Substitutions in a minibinder against the chemotaxis protein CheW

The target is CheW from Eubacteriales, possibly a single domain of it: MEFKPVVCNLDTELYGIDINCVRGIEKTQEIVRVPNTASYIKGIMNLRGDIIPVYSLRQKFGLPDIKGENAQYIIVRIGKMPLAIEVDGVGEIFDADASQVIDAPPIILSEKTKYVDKVVNANGRLILIINIDKLLDDDELYGASALIDAATK

The starting binder is a 68-residue minibinder: DKRFLILVVLLFLKIMIRLIPKDSELYRKGRRIYDLLKENIDDEEFFDEYKSEVFDFFEEFDEYVKEN

Predicted complex (target, then binder):
Amino acid sequence: MEFKPVVCNLDTELYGIDINCVRGIEKTQEIVRVPNTASYIKGIMNLRGDIIPVYSLRQKFGLPDIKGENAQYIIVRIGKMPLAIEVDGVGEIFDADASQVIDAPPIILSEKTKYVDKVVNANGRLILIINIDKLLDDDELYGASALIDAATK
Amino acid sequence: DKRFLILVVLLFLKIMIRLIPKDSELYRKGRRIYDLLKENIDDEEFFDEYKSEVFDFFEEFDEYVKEN
Repeated sequence: MEFKPVVCNLDTELYGIDINCVRGIEKTQEIVRVPNTASYIKGIMNLRGDIIPVYSLRQKFGLPDIKGENAQYIIVRIGKMPLAIEVDGVGEIFDADASQVIDAPPIILSEKTKYVDKVVNANGRLILIINIDKLLDDDELYGASALIDAATK
Repeated sequence: DKRFLILVVLLFLKIMIRLIPKDSELYRKGRRIYDLLKENIDDEEFFDEYKSEVFDFFEEFDEYVKEN
């Protein structure tokens, strides 16, 4: 079985998203910021006519928000809802061998970390694999959907 | 390999600690656990003996997040 995560970074930490979940990668985009009570939803972008909520992975992981122009966006879909995951940078697609892919250890499993279901050992480098379908909690899913509805009307 | 497992645990601890107020007892506990695990990364017996403290911290973190 082939596993090819799209590797991205937050500072020096590496994260991966299964390429099969990725619909596109965008650089520098204008974000319409929304004052937000739904945790890590920053606002929305208009990508070629599509309204896409922006989710801050830095804030999810307790890092200061980036205000610079160098952010990159990994476009995914959760069910039918599009989502732009904001990261510091997108690297290459890593062609992971089966022996390099490890299930997330039970000791780290909690309600707040269950969205990491796999870990890749890339020759001693740690890559946390994010399960997109588990990333947003119910409040965040509702908030993101509401933003799309509001902007589409 | 157990060393790689400990590296994974350390990254998760680092993430959780960033989400806790720095003037809290929970933050100090998390920092202590992180530092001890990092200092003893090559000691597999240390991790086996100490992992209950790691589990306790994760549980306390989940309670903190639920209340905040």

The site combines strands, loops and short helical stretches of CheW. The binder's first helix lies across a hydrophobic surface that includes target Ile102, Val119, Leu126 and Leu128, and continues past target Glu13 toward Phe61, Gly62 and Leu63. Its third helix meets the target segment from Ile107 to Lys112.

All structures and binding changes described here are predictions from a computational model, not experimental observations. Each round is compared with the parent sequence, meaning the best design up to that point.

Round 1 makes Leu5→Tyr + Leu19→His in the first helix, where Leu5 touches target Pro105 and Leu19 touches target Gly62. The pair is predicted to be tolerated, without a gain, and the parent stays. Tyr5 still meets Pro105, while His19 keeps Gly62 and adds a hydrogen bond to the backbone of target Lys60. A new hydrogen bond need not pay off, perhaps because it replaces bonds to water.

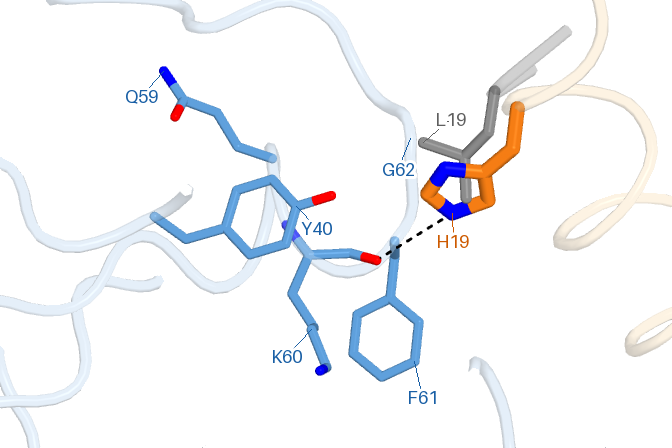
Leu19→His near target Lys60, Phe61 and Gly62, with the old side chain in gray, the new one in orange and target residues in blue. These views use one predicted model apiece and draw its polar contacts as dashes; the text goes by what most predictions agree on, which may be fewer bonds.

Round 2 tries Phe4→Leu. The first-helix ring rests against target Ile102, Val119, Asn121 and Leu126. The change is predicted to weaken binding and is dropped. Leucine reaches only Ile102 and Asn121, and the binder also loses the contacts of Val8 with target Leu126 and of Leu11 with target Glu13. The smaller side chain probably cannot cover this broad patch.

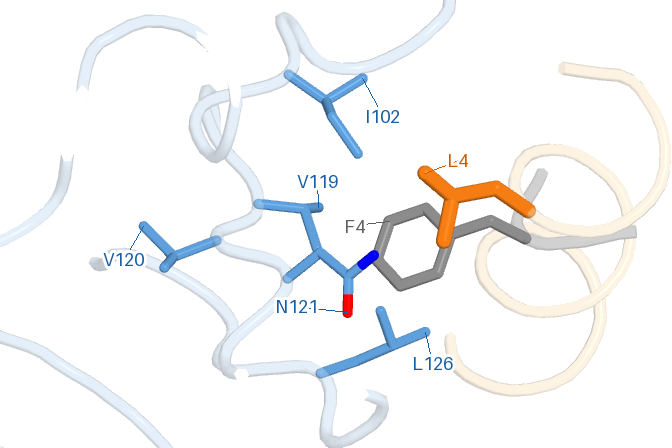
Phe4→Leu beside target Ile102, Val119, Asn121 and Leu126.

Round 3 moves to the third helix with Phe55→Asn, replacing a ring that lies against target Ile107. The predicted effect is neutral, so the parent is unchanged. Asparagine still touches Ile107, suggesting that this contact does not require an aromatic group.

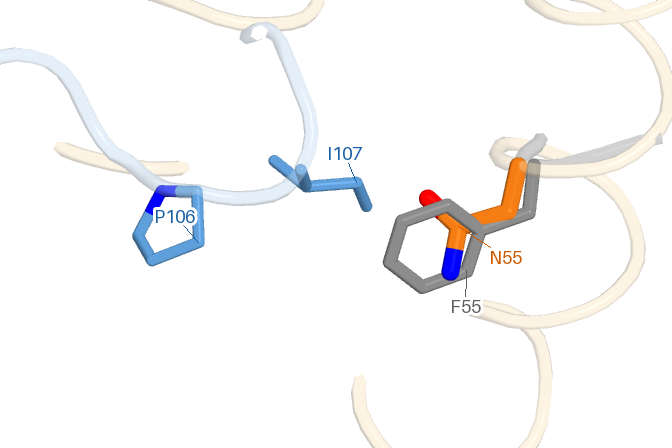
Phe55→Asn next to target Pro106 and Ile107.

Round 4 replaces the same neighbor of target Ile107 through Phe55→Leu. This is predicted to be tolerated, with no advantage, and is not kept. Leucine holds the contact, and binder Lys51 now reaches Ile107 too. With polar and hydrophobic replacements faring alike, position 55 appears permissive.

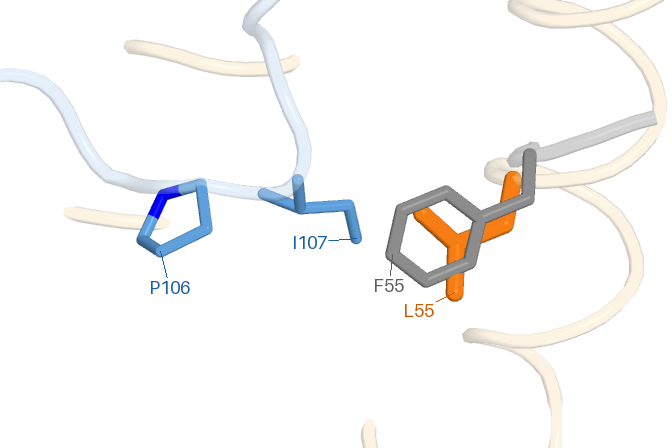
Phe55→Leu next to target Pro106 and Ile107.

Round 5 combines Phe4→Ile + Leu11→Ala. Phe4 covers the patch around target Val119, and Leu11, further along the first helix, touches target Glu13, Leu126 and Leu128. Binding is predicted to stay about the same, and the parent stands. Ile4 only grazes target Ile102 and Asn121, and Ala11 retains just Leu128. Binder Val8 and Phe12 also lose contacts, while binder Met16 gains target Thr113 and binder Phe61 gains target Ser110. Those gains might compensate, but the contacts do not clearly explain the result.

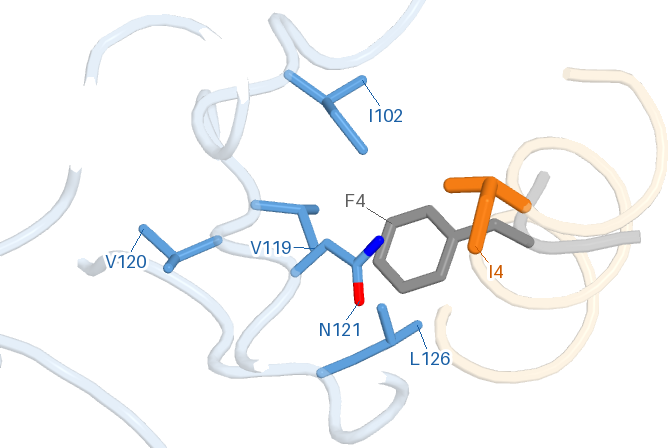
Phe4→Ile among target Ile102, Val119, Asn121 and Leu126.

Round 6 tests Phe4→Val, again removing the ring from target Ile102, Val119, Asn121 and Leu126. The predicted effect is negative, and Phe4 stays. Valine loses Val119 and only brushes the others, while binder Val8 loses target Leu126. As with leucine, hydrophobic character seems insufficient without the reach of the ring.

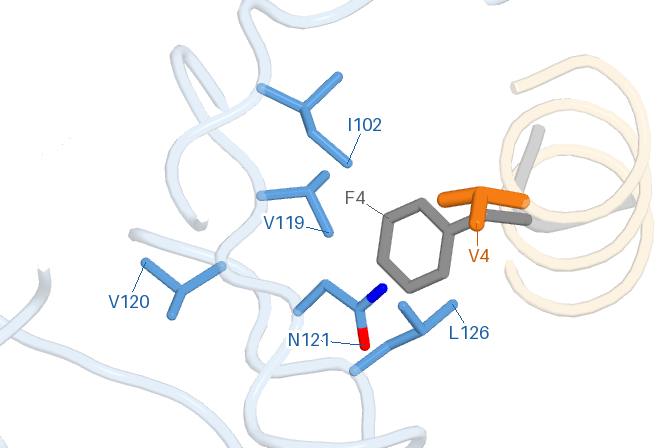
Phe4→Val facing target Ile102, Val119, Asn121 and Leu126.

Round 7 introduces Arg18→Glu in the first helix. The arginine forms a salt bridge with target Glu13, donates a hydrogen bond to the backbone of target Phe61, and lies against target Gly62 and Leu63. The substitution is predicted to be severely damaging and is discarded. The model no longer places the binder reliably, so no new contacts can be described. Glutamate would probably repel Glu13, and it cannot donate the hydrogen bond.

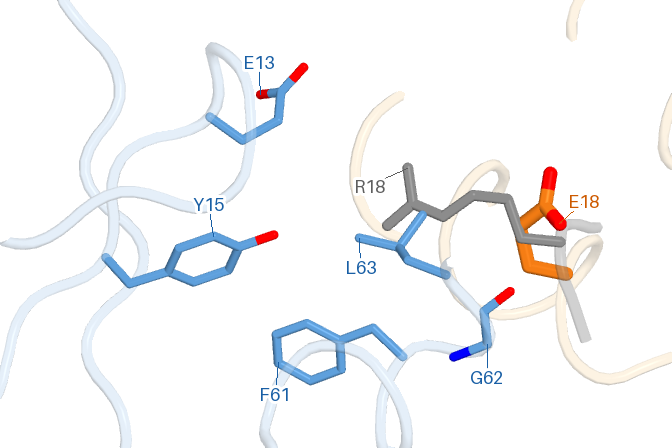
Arg18→Glu with target Glu13, Tyr15, Phe61, Gly62 and Leu63.

Round 8 makes Val65→Ser near the end of the third helix, where valine touches target Lys112. It is predicted to strengthen binding and enters the parent sequence. Serine keeps that contact, although binder Val8, Ile15 and Val54 lose theirs with target Pro105, Phe61 and Ile107, respectively. A small polar group may suit the surroundings of a charged lysine, but the contacts alone do not account for the gain.

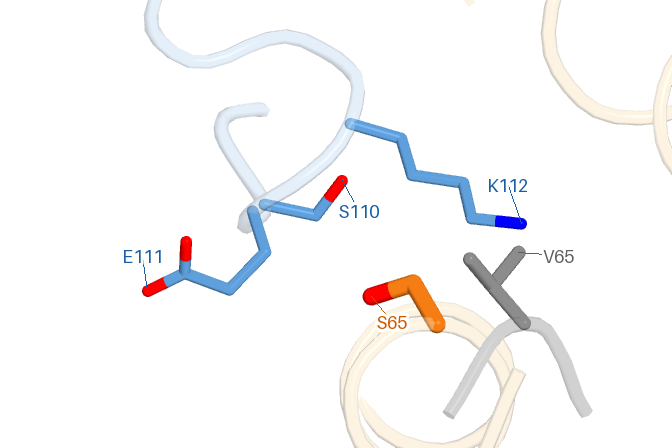
Val65→Ser beside target Ser110, Glu111 and Lys112.

Round 9 tries Ser52→Asp at a third-helix position with no lasting contact with CheW. No appreciable change in binding is predicted, and serine remains. Aspartate also stays clear of the target, which probably explains why its charge matters little.

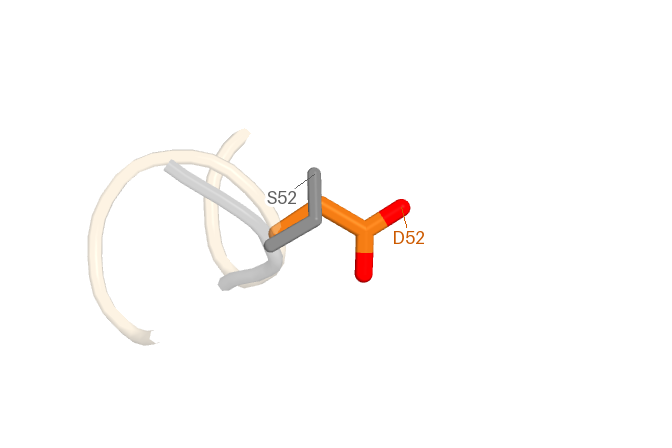
Ser52→Asp, with no target residue near enough to draw.

Round 10 tests Leu11→Met, where leucine meets target Glu13, Leu126 and Leu128. This is predicted to improve binding, and Met11 is carried forward. Methionine has the same partners, while binder Ile15 regains target Phe61 and binder Phe12 loses target Leu128. The flexible, unbranched chain may fit this surface more comfortably. Bulk alone is an unlikely explanation, since alanine was tolerated here alongside Ile4.

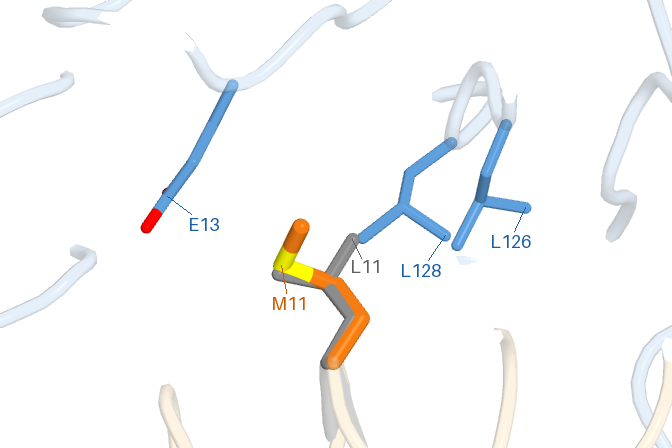
Leu11→Met against target Glu13, Leu126 and Leu128.

Round 11 pairs Met16→Asp + Glu60→Gln. Met16, in the first helix, only brushes target Ile108, and Glu60, in the third, has no persistent partner on CheW. The combination is predicted to be advantageous, and both substitutions join the parent. Asp16 lightly touches target Ile108 and Thr113, Gln60 remains off the interface, and binder Phe12 recovers target Leu128. A subtle shift in how the first helix sits could contribute, but neither substitution can be credited alone.

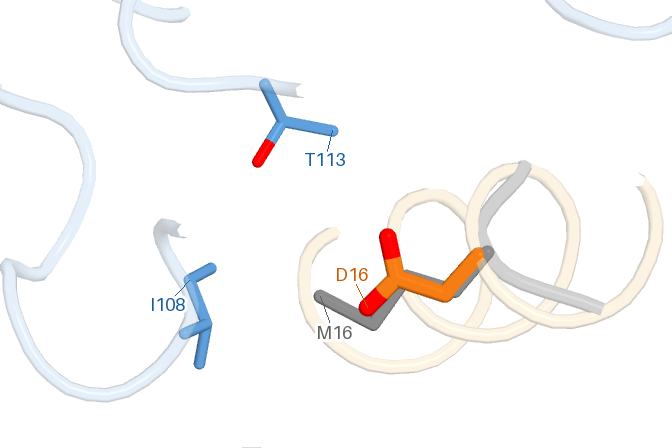
Met16→Asp near target Ile108 and Thr113.

Round 12 makes Arg31→Lys + Phe55→Asn. Arg31 sits in the second helix without engaging CheW, while Phe55 touches target Ile107. The predicted effect is neutral, and neither is adopted. Lys31 stays off the target, Asn55 keeps Ile107, and binder Glu59 also comes against that residue. Position 55 again looks undemanding.

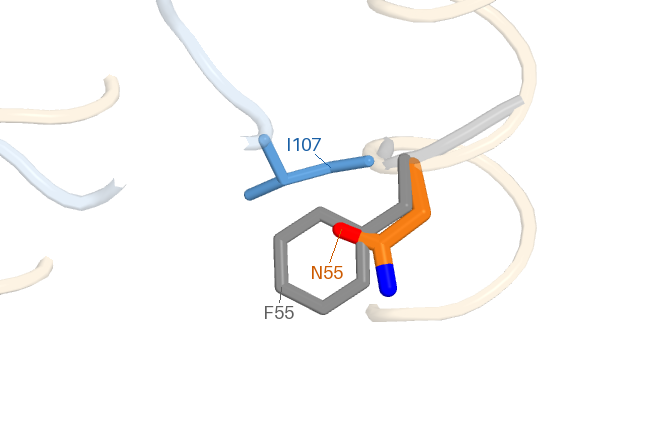
Phe55→Asn beside target Ile107.

Round 13 combines Ser24→Thr + Arg31→Lys, in a loop and the second helix, where neither residue holds a contact with CheW. Binding is predicted to be essentially unchanged, leaving the parent in place. The replacements form no lasting contacts either, as might be expected of conservative changes outside the interface.

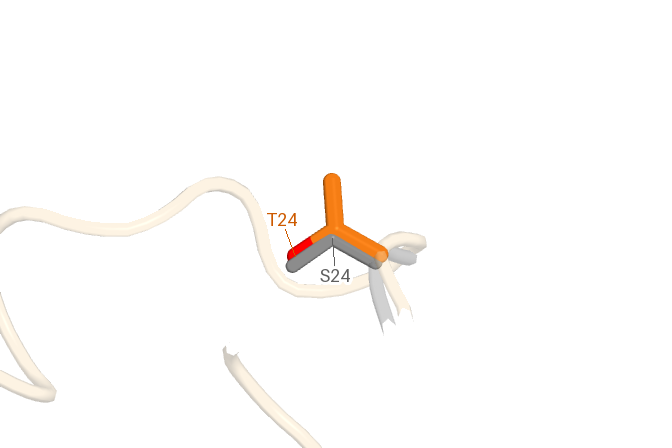
Ser24→Thr, with no target residue within the close-up.

Round 14 tests Phe4→Ile alone, with the parent's ring still against target Ile102, Val119, Asn121 and Leu126. It is predicted to impair binding and is set aside. Isoleucine loses Val119 and makes only glancing contact with the rest, so poorer coverage is again the likely cause. Round 5 tolerated Ile4, but with Ala11 and a different parent, suggesting that the cost depends on context.

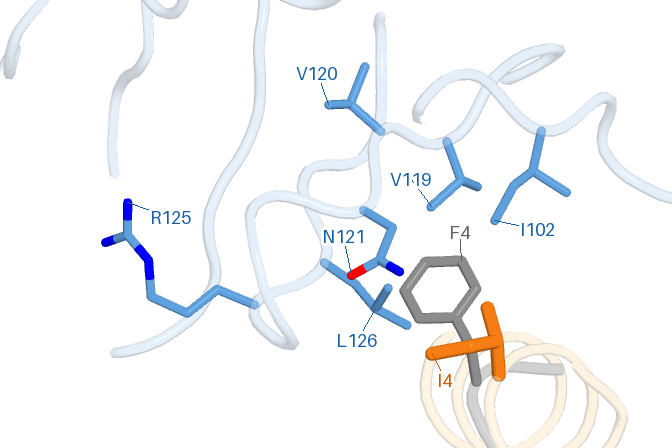
Phe4→Ile near target Ile102, Val119, Asn121, Arg125 and Leu126.

Round 15 introduces Asp16→Ala + Arg18→His. Asp16 grazes target Ile108 and Thr113, while Arg18 bonds to target Glu13 and the Phe61 backbone and touches Gly62 and Leu63. The pair is predicted to weaken binding and is not retained. Ala16 loses its light contacts, and His18 keeps Gly62 and Leu63 but neither polar interaction. Binder Leu19 gains target Phe61, while binder Phe12 loses target Leu128. Given round 7, replacing arginine with a shorter, mostly uncharged residue is a plausible cause, though Ala16 may share the blame.

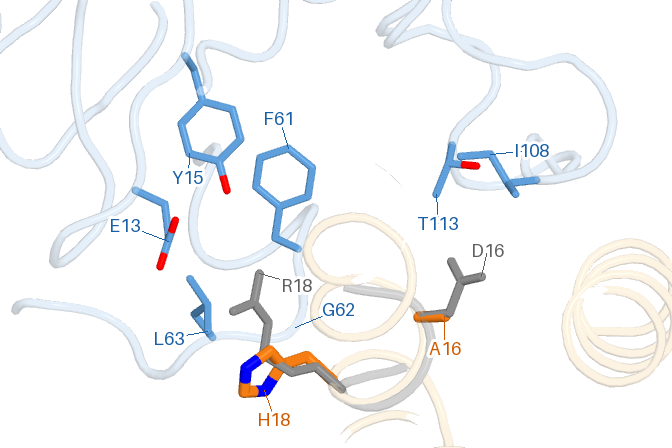
Asp16→Ala + Arg18→His with target Glu13, Phe61, Gly62, Leu63, Ile108 and Thr113.

Round 16 tries Asn68→Gln at the binder's C terminus, whose backbone forms a hydrogen bond with target Lys112. The change is predicted to be tolerated without benefit, so Asn68 stays. Glutamine makes only slight contact with Lys112, suggesting that the terminal hydrogen bond contributes little.

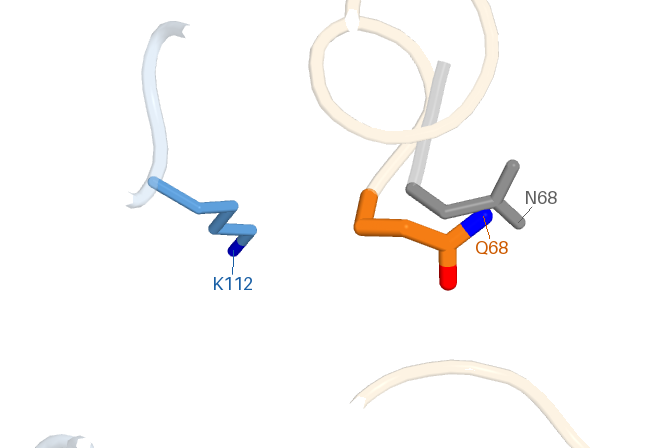
Asn68→Gln next to target Lys112.

Round 17 makes Phe58→Thr in the third helix, where the ring rests against target Ile108. The predicted effect is negative, and the parent keeps phenylalanine. Threonine still touches Ile108 and adds a hydrogen bond to the backbone of target Ile107. Binder Leu5 and Val8 gain target Pro105 and binder Val9 gains Ile108, but binder Leu19 and Asn68 lose target Lys112. The binder seems to shift, and the new contacts probably cannot replace the hydrophobic bulk of the ring.

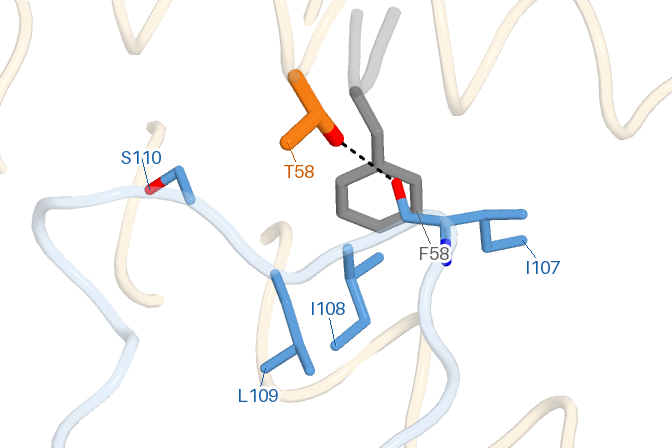
Phe58→Thr beside target Ile107, Ile108, Leu109 and Ser110.

Round 18 tests Asp62→Ser, changing a third-helix residue that lies against target Ser110. The predicted effect is neutral, and the substitution is not kept. Serine only skims target Leu109 and Ser110, so neither the charge nor the closer contact appears essential.

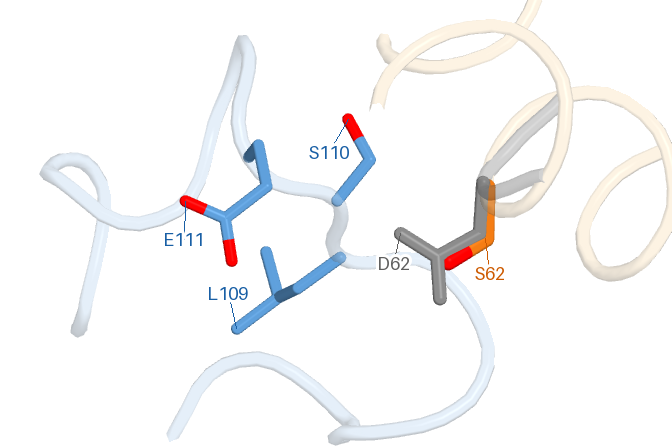
Asp62→Ser near target Leu109, Ser110 and Glu111.

The best design overall is the parent established in round 11, carrying Leu11→Met + Met16→Asp + Glu60→Gln + Val65→Ser. It is predicted to bind far more strongly than the starting binder, and its interface is modelled with confidence.

Its sequence is: DKRFLILVVLMFLKIDIRLIPKDSELYRKGRRIYDLLKENIDDEEFFDEYKSEVFDFFEQFDEYSKEN

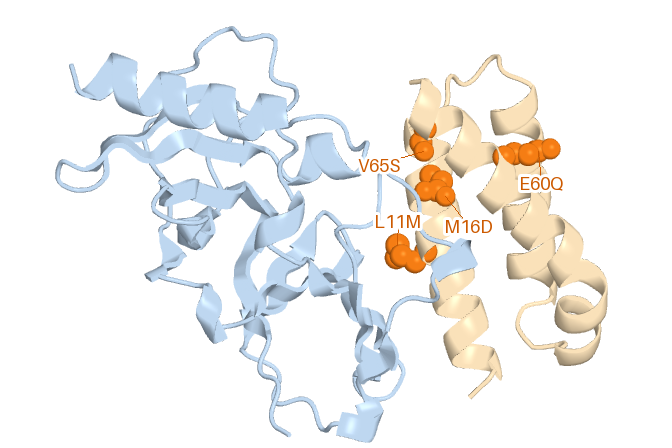
The whole final complex, with CheW in pale blue, the binder in pale orange and the side chains that differ from the start as orange spheres.

For this site on CheW, the predictions favor a first helix that combines broad hydrophobic coverage with a long, positively charged side chain. Binder position 4 does best with an aromatic ring spanning target Ile102, Val119, Asn121 and Leu126, and position 11 prefers methionine to leucine against target Leu126 and Leu128. Position 18 favors arginine, which reaches both target Glu13 and the Phe61 backbone. Binder Val8, Phe12 and Ile15 extend the hydrophobic face and Lys14 also pairs with Glu13, though none was varied.

On the third helix, the predictions favor a large hydrophobic residue at position 58 against target Ile108, and a small polar one at position 65 beside target Lys112. Asp16 and Gln60 are supported only as a pair, while positions 55, 62 and 68 accept the alternatives tried. The changes to avoid are shrinking Phe4 on its own, trading the Phe58 ring for a small polar side chain and, above all, placing a negative charge at position 18.